Researcher: The target is a histidine kinase from Enterobacterales, possibly just one domain of it, and the binder is a nanobody directed at a patch of helices and adjoining loops.

Target sequence: MEQRTSVSTESQLAEYIKNAGPQYTSEKEVIAIIYKQLAAVKLRVSNKDIILALLERLESEQDVVQLDIYRQALELIVQRVPEDIPS

Starting nanobody: EVQVVESGGGLVQPGGSLRLSCAASGFTSGSDIYAMAWYRQAPGNQHERVAIIFPKGYTYYRDSVKGRFTISRDNAKNTGYLQMNSLKSEDTAVYYCATIVGSPDDPDDLRKYWGQGTQVTVSS

A model of the two together, with the target as the first chain:
């Protein structure tokens, strides 16, 4: 049953959105849209999947405002990539 | 156990150049560097990302360094570089490399590893 994998990915996405803060609302909306699109066809949505989707949008988008939103969304994902154990 | 080691920092006069290196090692078989970023922190300031390079050579720079700094990587050596030209006193900081690598158990589960930092001082 695929629900277990989807729940874990949804928890990761929710944590990214919650911790991003209010000044990145449009960036959070883009990430949520990308996640929903991927989750419709994948059992598991990874950070690589989301990064790839953002890079593809950066490649094809011509609107400078949208490009900036995609760059900021990419920054949020990179910031939320788990760090190694602090020592 | 991935290890990240920065080098190439030092004292330089305004207008000078430095090249920072970020050597990553300790990967499990099949894992490699997915993305690499340089951050910096001056005393009393927060960390700020300076540059990042992704697969297929996509790069992004902080506006204050765009045109002066160039990020690159040599995948065969698992090493990244930050070429810093036209250095200004405002560039004085400890520079940290962040290396983004797939987890040992799942290459799609990315992990971020930090180096110890290297001091760059731009002073007359």
């Amino acid at each position: 049953m695929e629900q277990r994998t989807s729940v874990s990915t949804e928890s990761q996405l929710a944590e990214y959105i919650k911790n991003a803060g209010p000044q990145y609302t449009s960036e959070k909306e883009v990430i949520a849209i990308i996640y929903k699109q991927l989750a419709a066809v994948k059992l598991r949505v990874s950070n690589k999947d989301i990064i790839l989707a953002l890079l593809e949008r950066l490649e094809s988008e011509q609107d400078v405002v949208q490009l900036d939103i995609y760059r900021q969304a990419l920054e949020l994902i990179v910031q939320r990539v788990p760090e190694d154990i602090p020592s | 156990e991935v290890q990240v080691v920065e080098s190439g920092g030092g004292l330089v006069q305004p207008g000078g150049s430095l090249r920072l290196s970020c050597a990553a090692s300790g990967f499990t078989s099949g894992s490699d560097i997915y993305a690499m970023a340089w951050y910096r922190q001056a005393p009393g300031n927060q960390h700020e990302r300076v540059a990042i390079i992704f697969p297929k050579g996509y790069t992004y720079y902080r506006d204050s360094v765009k045109g002066r700094f160039t990020i690159s990587r040599d995948n065969a050596k698992n090493t990244g570089y930050l070429q810093m030209n036209s250095l200004k006193s405002e560039d004085t900081a400890v520079y940290y490399c962040a290396t983004i690598v797939g987890s040992p158990d799942d290459p799609d589960d990315l992990r971020k590893y930090w180096g110890q930092g290297t001091q760059v001082t731009v002073s007359s």

What does the site offer?

Modeller: A hydrophobic helical face, including target I51, L55, L58, L74 and V78, is bordered by charged K48, E59, R71 and E75. Beside it, target V81, P82, E83 and D84 lie in a loop. Numbering is sequential along each chain, with no antibody scheme. None of these binders has been made or assayed, so all structures and outcomes are predictions.

Researcher: What does F54Y do in the binder's CDR2?

Modeller: It is predicted to be neutral. Tyrosine keeps phenylalanine's packing against target L55, L74 and V78 but loses I51, while binder R111 picks up target E83. Either ring seems to suit this hydrophobic face, and the parent sequence stays unchanged.

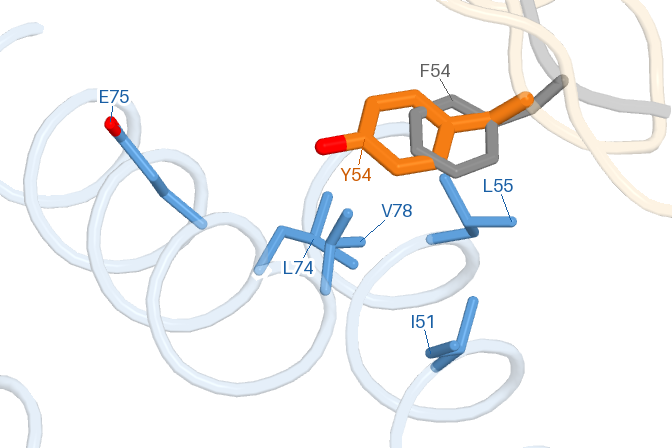
F54Y, with the old side chain gray, the new one orange, and target I51, L55, L74, E75 and V78 blue. These views use one predicted model apiece and draw its polar contacts as dashes; the description keeps to bonds found in a majority of the models.

Researcher: And Y34L, in CDR1?

Modeller: Predicted affinity rises, and Y34L joins the parent sequence. Tyrosine rests against target K48 and I51, whereas leucine touches only I51. Binder K56 gains a salt bridge to target E59, and binder K112 reaches target V81. Perhaps the smaller hydrophobic side chain lets neighbouring loops settle better.

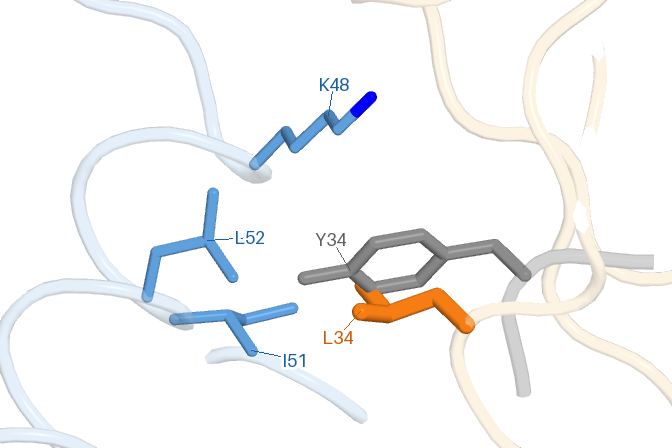
Y34L beside target K48, I51 and L52.

Researcher: What about K112R, in CDR3?

Modeller: Predicted affinity holds about level, so lysine stays. Both residues hydrogen-bond to the target V78 backbone and pair their main chain with target P82 and D84. Arginine adds a salt bridge to target E83 and a bond to the V81 backbone, but binder I52 loses target V78, possibly offsetting those gains.

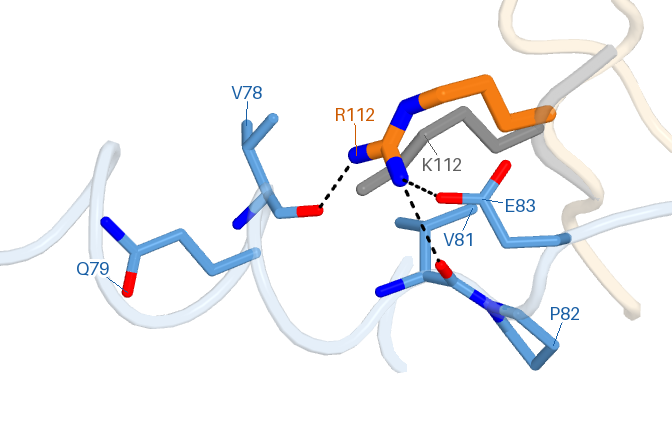
K112R near target V78, V81, P82 and E83.

Researcher: And K112I at the same position?

Modeller: That variant is far less likely to bind, by the model, and is dropped. It has no reliable placement on the target. Isoleucine lacks lysine's reach, charge and hydrogen-bond donor, which plausibly matter beside an acidic loop and exposed backbone carbonyls.

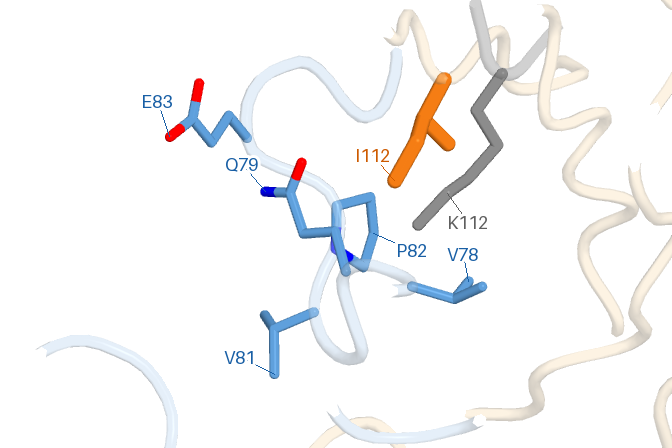
K112I with target V78, V81, P82 and E83.

Researcher: How does T28S/F54Y/G102A fare, with a mutation in each CDR?

Modeller: The modelled interface improves, and all three enter the parent sequence. Binder A102 packs against target K48, where glycine had no stable contact. Binder Y54 covers target L55, L74 and V78, while position 28 stays off the interface. Binder D32 gains a salt bridge to target K48, binder L34 touches that lysine too, and binder D108 meets target P82. The added methyl may help, but these mutations' contributions cannot be separated.

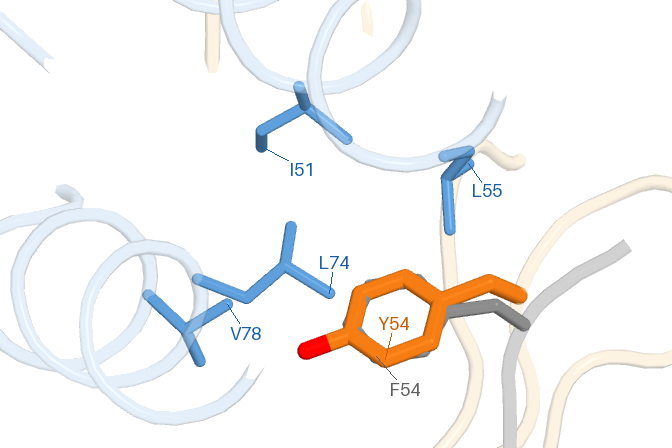
F54Y against target I51, L55, L74 and V78.

Researcher: What happens with L34I/Y54D/L110Y?

Modeller: Predicted affinity falls steeply, with no dependable pose, and the parent sequence stands. Aspartate would put a charge against the target's hydrophobic face. Tyrosine might crowd the space that binder L110, in CDR3, fills between target N47, K48 and V81, and isoleucine changes the branching beside target I51. Any of these could contribute.

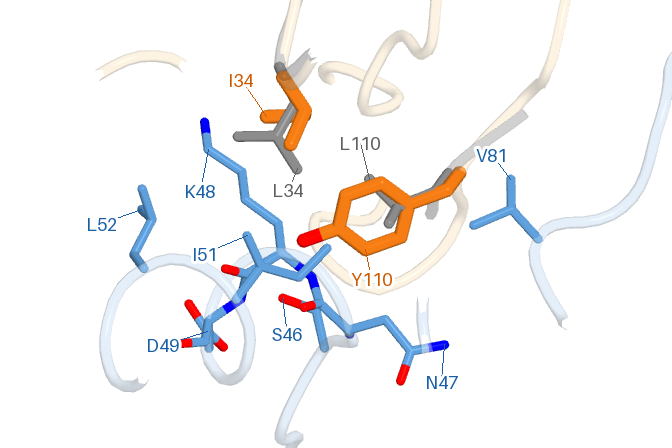
L110Y and L34I laid onto the parent's pose, near target N47, K48, I51 and V81.

Researcher: What about R111S alone, in CDR3?

Modeller: It is predicted to be strongly deleterious. Arginine lies along target P82, E83 and D84, while serine only grazes V81 and P82. Binder L34, D108 and L110 also lose contacts with target I51, P82 and K48, respectively. I infer that the long, positive side chain steadies the binder against the acidic loop, and it stays.

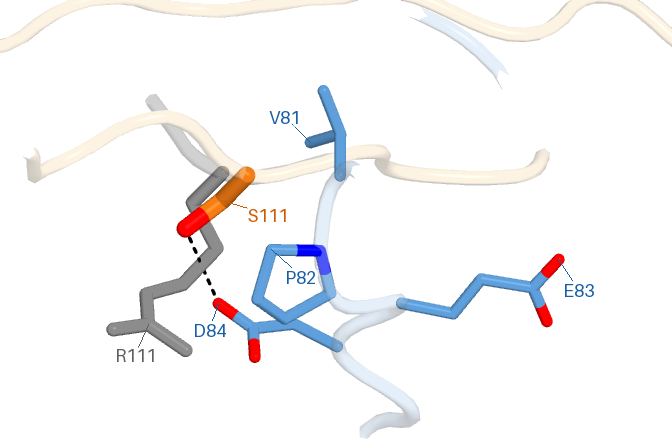
R111S beside target V81, P82, E83 and D84.

Researcher: And Y54H/L110F/R111K?

Modeller: By the model, binding becomes much less likely, and none is kept. With no trustworthy complex, contacts cannot explain it. The mutations look conservative, yet histidine offers less hydrophobic surface, phenylalanine is bulkier than leucine, and lysine lacks arginine's flat guanidinium group.

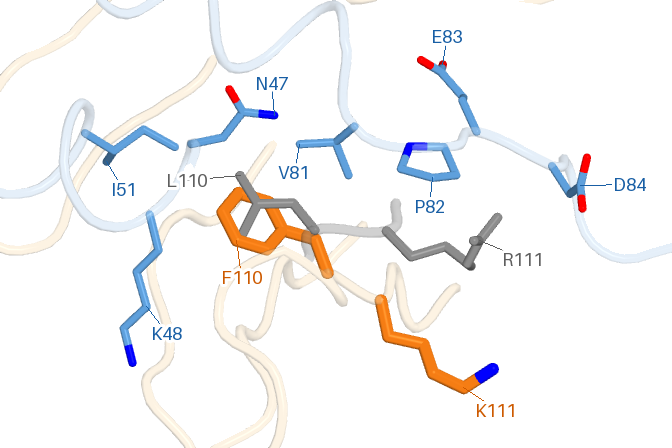
L110F and R111K near target N47, K48 and V81 through D84.

Researcher: Back in CDR1, what does L34Q do?

Modeller: The modelled interface deteriorates badly, so leucine remains. Its packing on target K48 and I51 gives way to glutamine's glancing contact with K48 and L52. Binder A102 and D108 lose target K48 and P82, although framework R49 gains packing on target E75. A polar amide seems a poor partner for target I51.

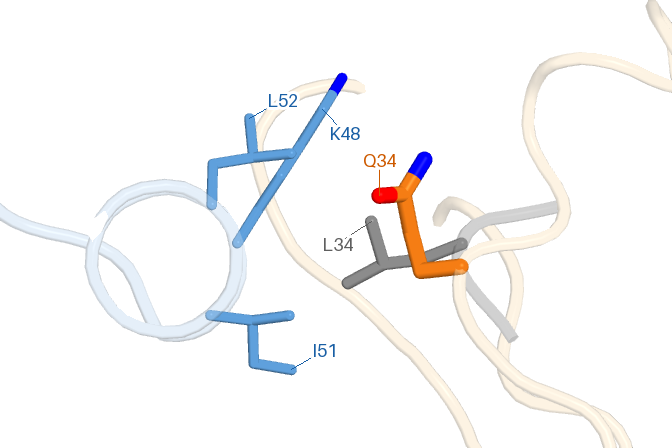
L34Q with target K48, I51 and L52.

Researcher: How about Y58M/Y60L/K112Y, across CDR2 and CDR3?

Modeller: Predicted affinity falls sharply, and the variant is set aside. Binder M58 retains target L55 and L58, and binder L60 keeps target R71 and adds E75. However, binder Y112 loses the main-chain pairing with target P82 and D84, instead bonding to the V78 backbone and leaning on R80 and P82. The nanobody shifts, gaining contacts with target I85 and R44 while binder D109 leaves target S46 and N47. The new contacts apparently cannot compensate.

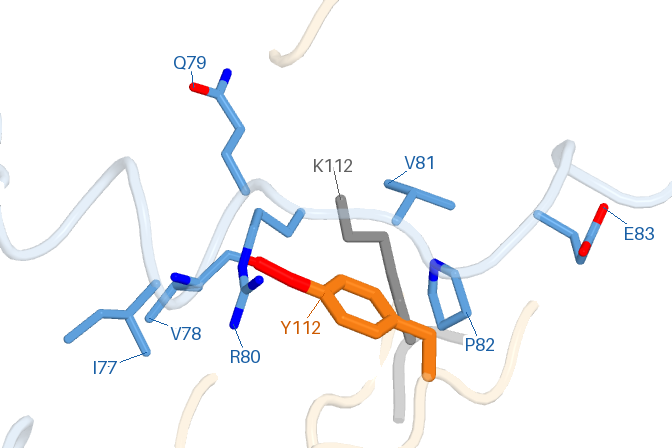
K112Y among target V78, R80, V81, P82 and E83.

Researcher: What does Y54V do by itself?

Modeller: It is predicted to be highly deleterious, and no convincing pose emerges. Valine is hydrophobic but probably too short to span target L55, L74 and V78 as phenylalanine and tyrosine do. Tyrosine is retained.

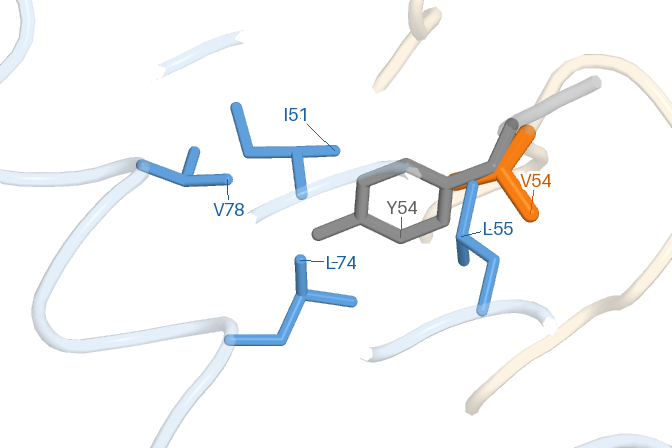
Y54V facing target I51, L55, L74 and V78.

Researcher: What about K112R on the current parent sequence?

Modeller: Here it is predicted to be beneficial and is carried forward. Arginine preserves the main-chain pairing with target P82 and D84, turns packing on E83 into a salt bridge, and makes a bond to the V78 backbone that lysine lacks in this background. Binder P55 loses target L55. The same mutation was neutral earlier, so its value appears to depend on the surrounding sequence.

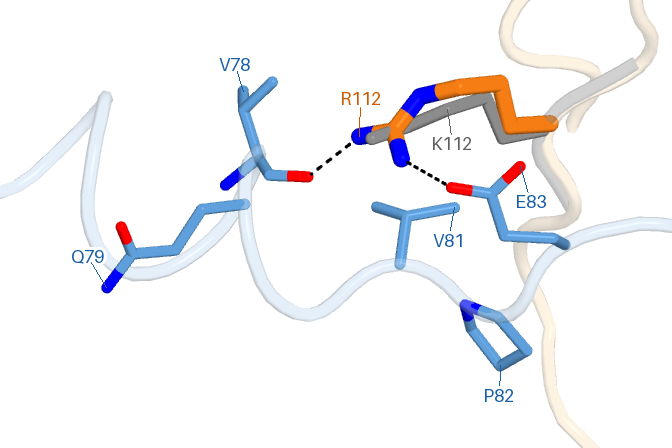
K112R alongside target V78, V81, P82 and E83.

Researcher: And Y54N/Y60K/R112T?

Modeller: The model makes this variant far less likely to bind and cannot place it reliably, so it is discarded. Possible causes include losing the ring over the hydrophobic face, placing lysine near positive target R71, and removing the salt bridge to target E83.

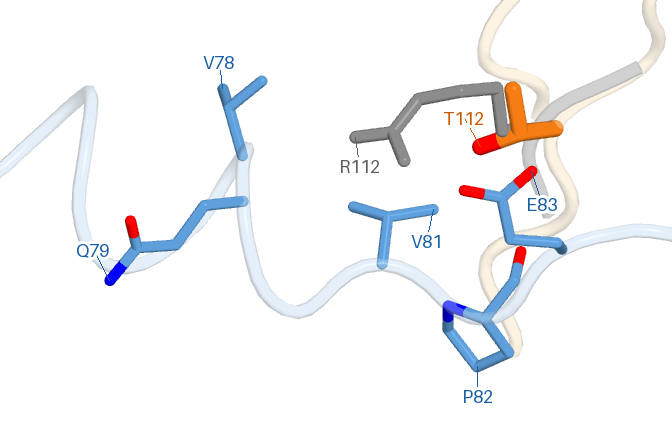
R112T laid onto the parent's pose, beside target V78, V81, P82 and E83.

Researcher: What does I52P do in CDR2?

Modeller: Predicted affinity is essentially unchanged, and isoleucine stays. It only brushes target V78, and proline makes no lasting contact. Binder Y60 gains a hydrogen bond to target E75 as binder Y54 loses target V78. Position 52 seems peripheral in this parent sequence.

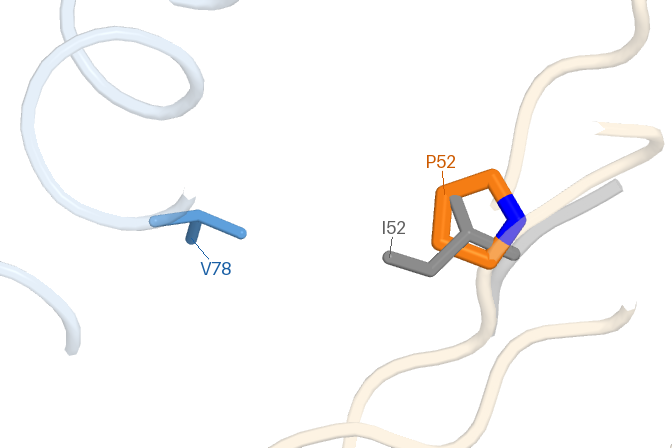
I52P near target V78.

Researcher: How does I100S/D109Q/R111H fare, all in CDR3?

Modeller: The modelled interface deteriorates severely, and the parent sequence is kept. Binder I100 had packed on target V81, whereas serine just skims V78. Binder D109 had touched target S46 and hydrogen-bonded to the N47 and K48 backbone, whereas glutamine makes only faint contacts. Histidine loses arginine's hold on target P82 and D84. The binder moves, plausibly because several anchors disappear together.

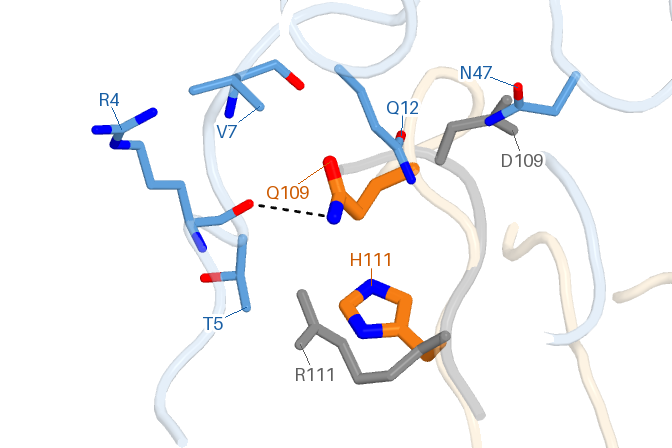
D109Q and R111H, with the old binder laid onto the new pose, and target R4, T5, Q12 and N47.

Researcher: And Y113F, also in CDR3?

Modeller: That is predicted to be neutral, so tyrosine remains. Both rings rest on target D84, suggesting that the hydroxyl contributes little.

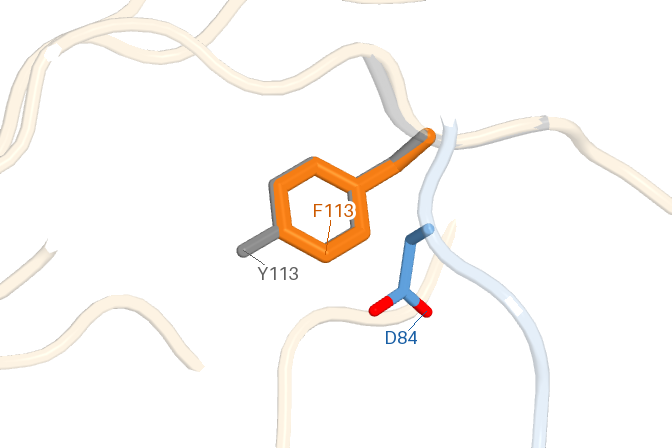
Y113F beside target D84, with the old binder laid onto the new pose.

Researcher: What about V101A/S103A/R111Y?

Modeller: Predicted affinity falls a long way, and none is adopted. Binder positions 101 and 103 have no persistent target contact before or after. Tyrosine keeps target P82 but loses D84. Despite some gains elsewhere, binder D32 and L34 let go of target K48, and binder Y58 of target L55. Losing arginine is a plausible cause, given R111S, though the alanines might also reshape CDR3.

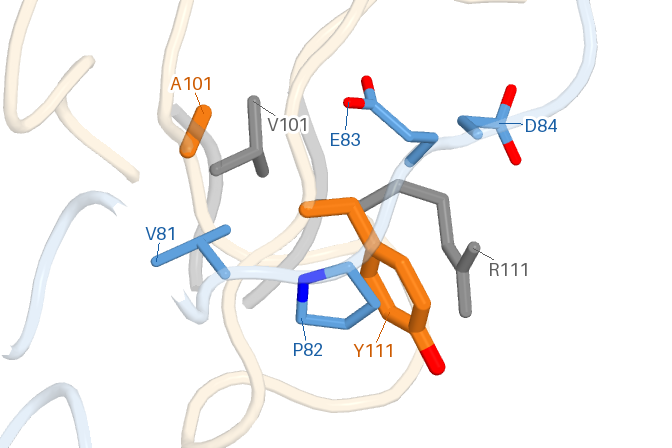
R111Y and V101A with target V81, P82, E83 and D84.

Researcher: And Y54D/Y58N/Y60R, in CDR2?

Modeller: The combination is predicted to be severely deleterious, gives no credible pose and is dropped. In the parent sequence, these tyrosines cover target L55, L58, R71, L74 and V78. Polar replacements probably suit that mostly hydrophobic surface poorly, and arginine could repel target R71.

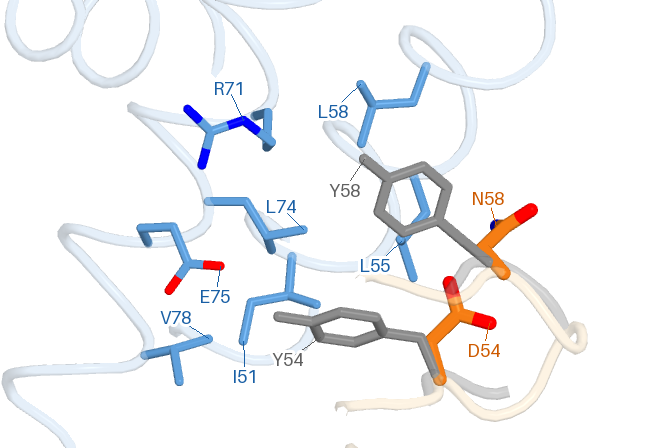
Y54D and Y58N laid onto the parent's pose, facing target L55, L58, L74 and V78.

Researcher: What happens with D32Y/Y58A/L110I?

Modeller: Binding is much less likely, by the model, and the parent sequence stands. The placement is too uncertain to read new contacts. Tyrosine cannot keep the salt bridge to target K48, alanine removes a ring from target L55, L58 and L74, and isoleucine changes the shape beside target N47, K48 and V81. Their shares of the loss are unknown.

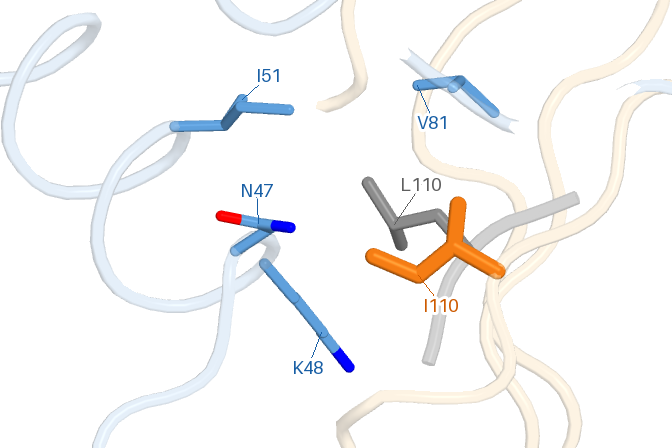
L110I laid onto the parent's pose, near target N47, K48, I51 and V81.

Researcher: Which design comes out best overall?

Modeller: The one carrying T28S/Y34L/F54Y/G102A/K112R. Its predicted affinity is far above the starting nanobody's, and its interface is modelled with confidence.

Final sequence: EVQVVESGGGLVQPGGSLRLSCAASGFSSGSDILAMAWYRQAPGNQHERVAIIYPKGYTYYRDSVKGRFTISRDNAKNTGYLQMNSLKSEDTAVYYCATIVASPDDPDDLRRYWGQGTQVTVSS

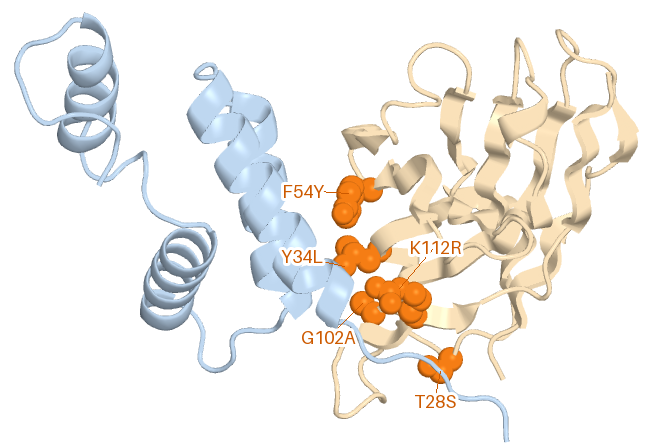
The final complex, with the target pale blue, the binder pale orange and the mutated side chains as orange spheres.

Researcher: So what does this target want from a binder?

Modeller: The predictions favor an aromatic ring at binder position 54 over target L55, L74 and V78, flanked by binder Y58 and Y60. Around target K48 and I51, they favor leucine at binder position 34, accompanied by acidic D32 and D109, small A102 and aliphatic L110, though those four are only varied in combinations. Along the target's acidic loop, they favor arginines at binder positions 111 and 112, the latter pairing its backbone with target P82 and D84 and forming a salt bridge to E83.

Binder I52P and Y113F appear tolerated. The predictions argue against a short side chain at binder position 54, a polar amide at 34, a small neutral residue at 111 or a branched hydrophobic one at 112, and against replacing several interface anchors at once.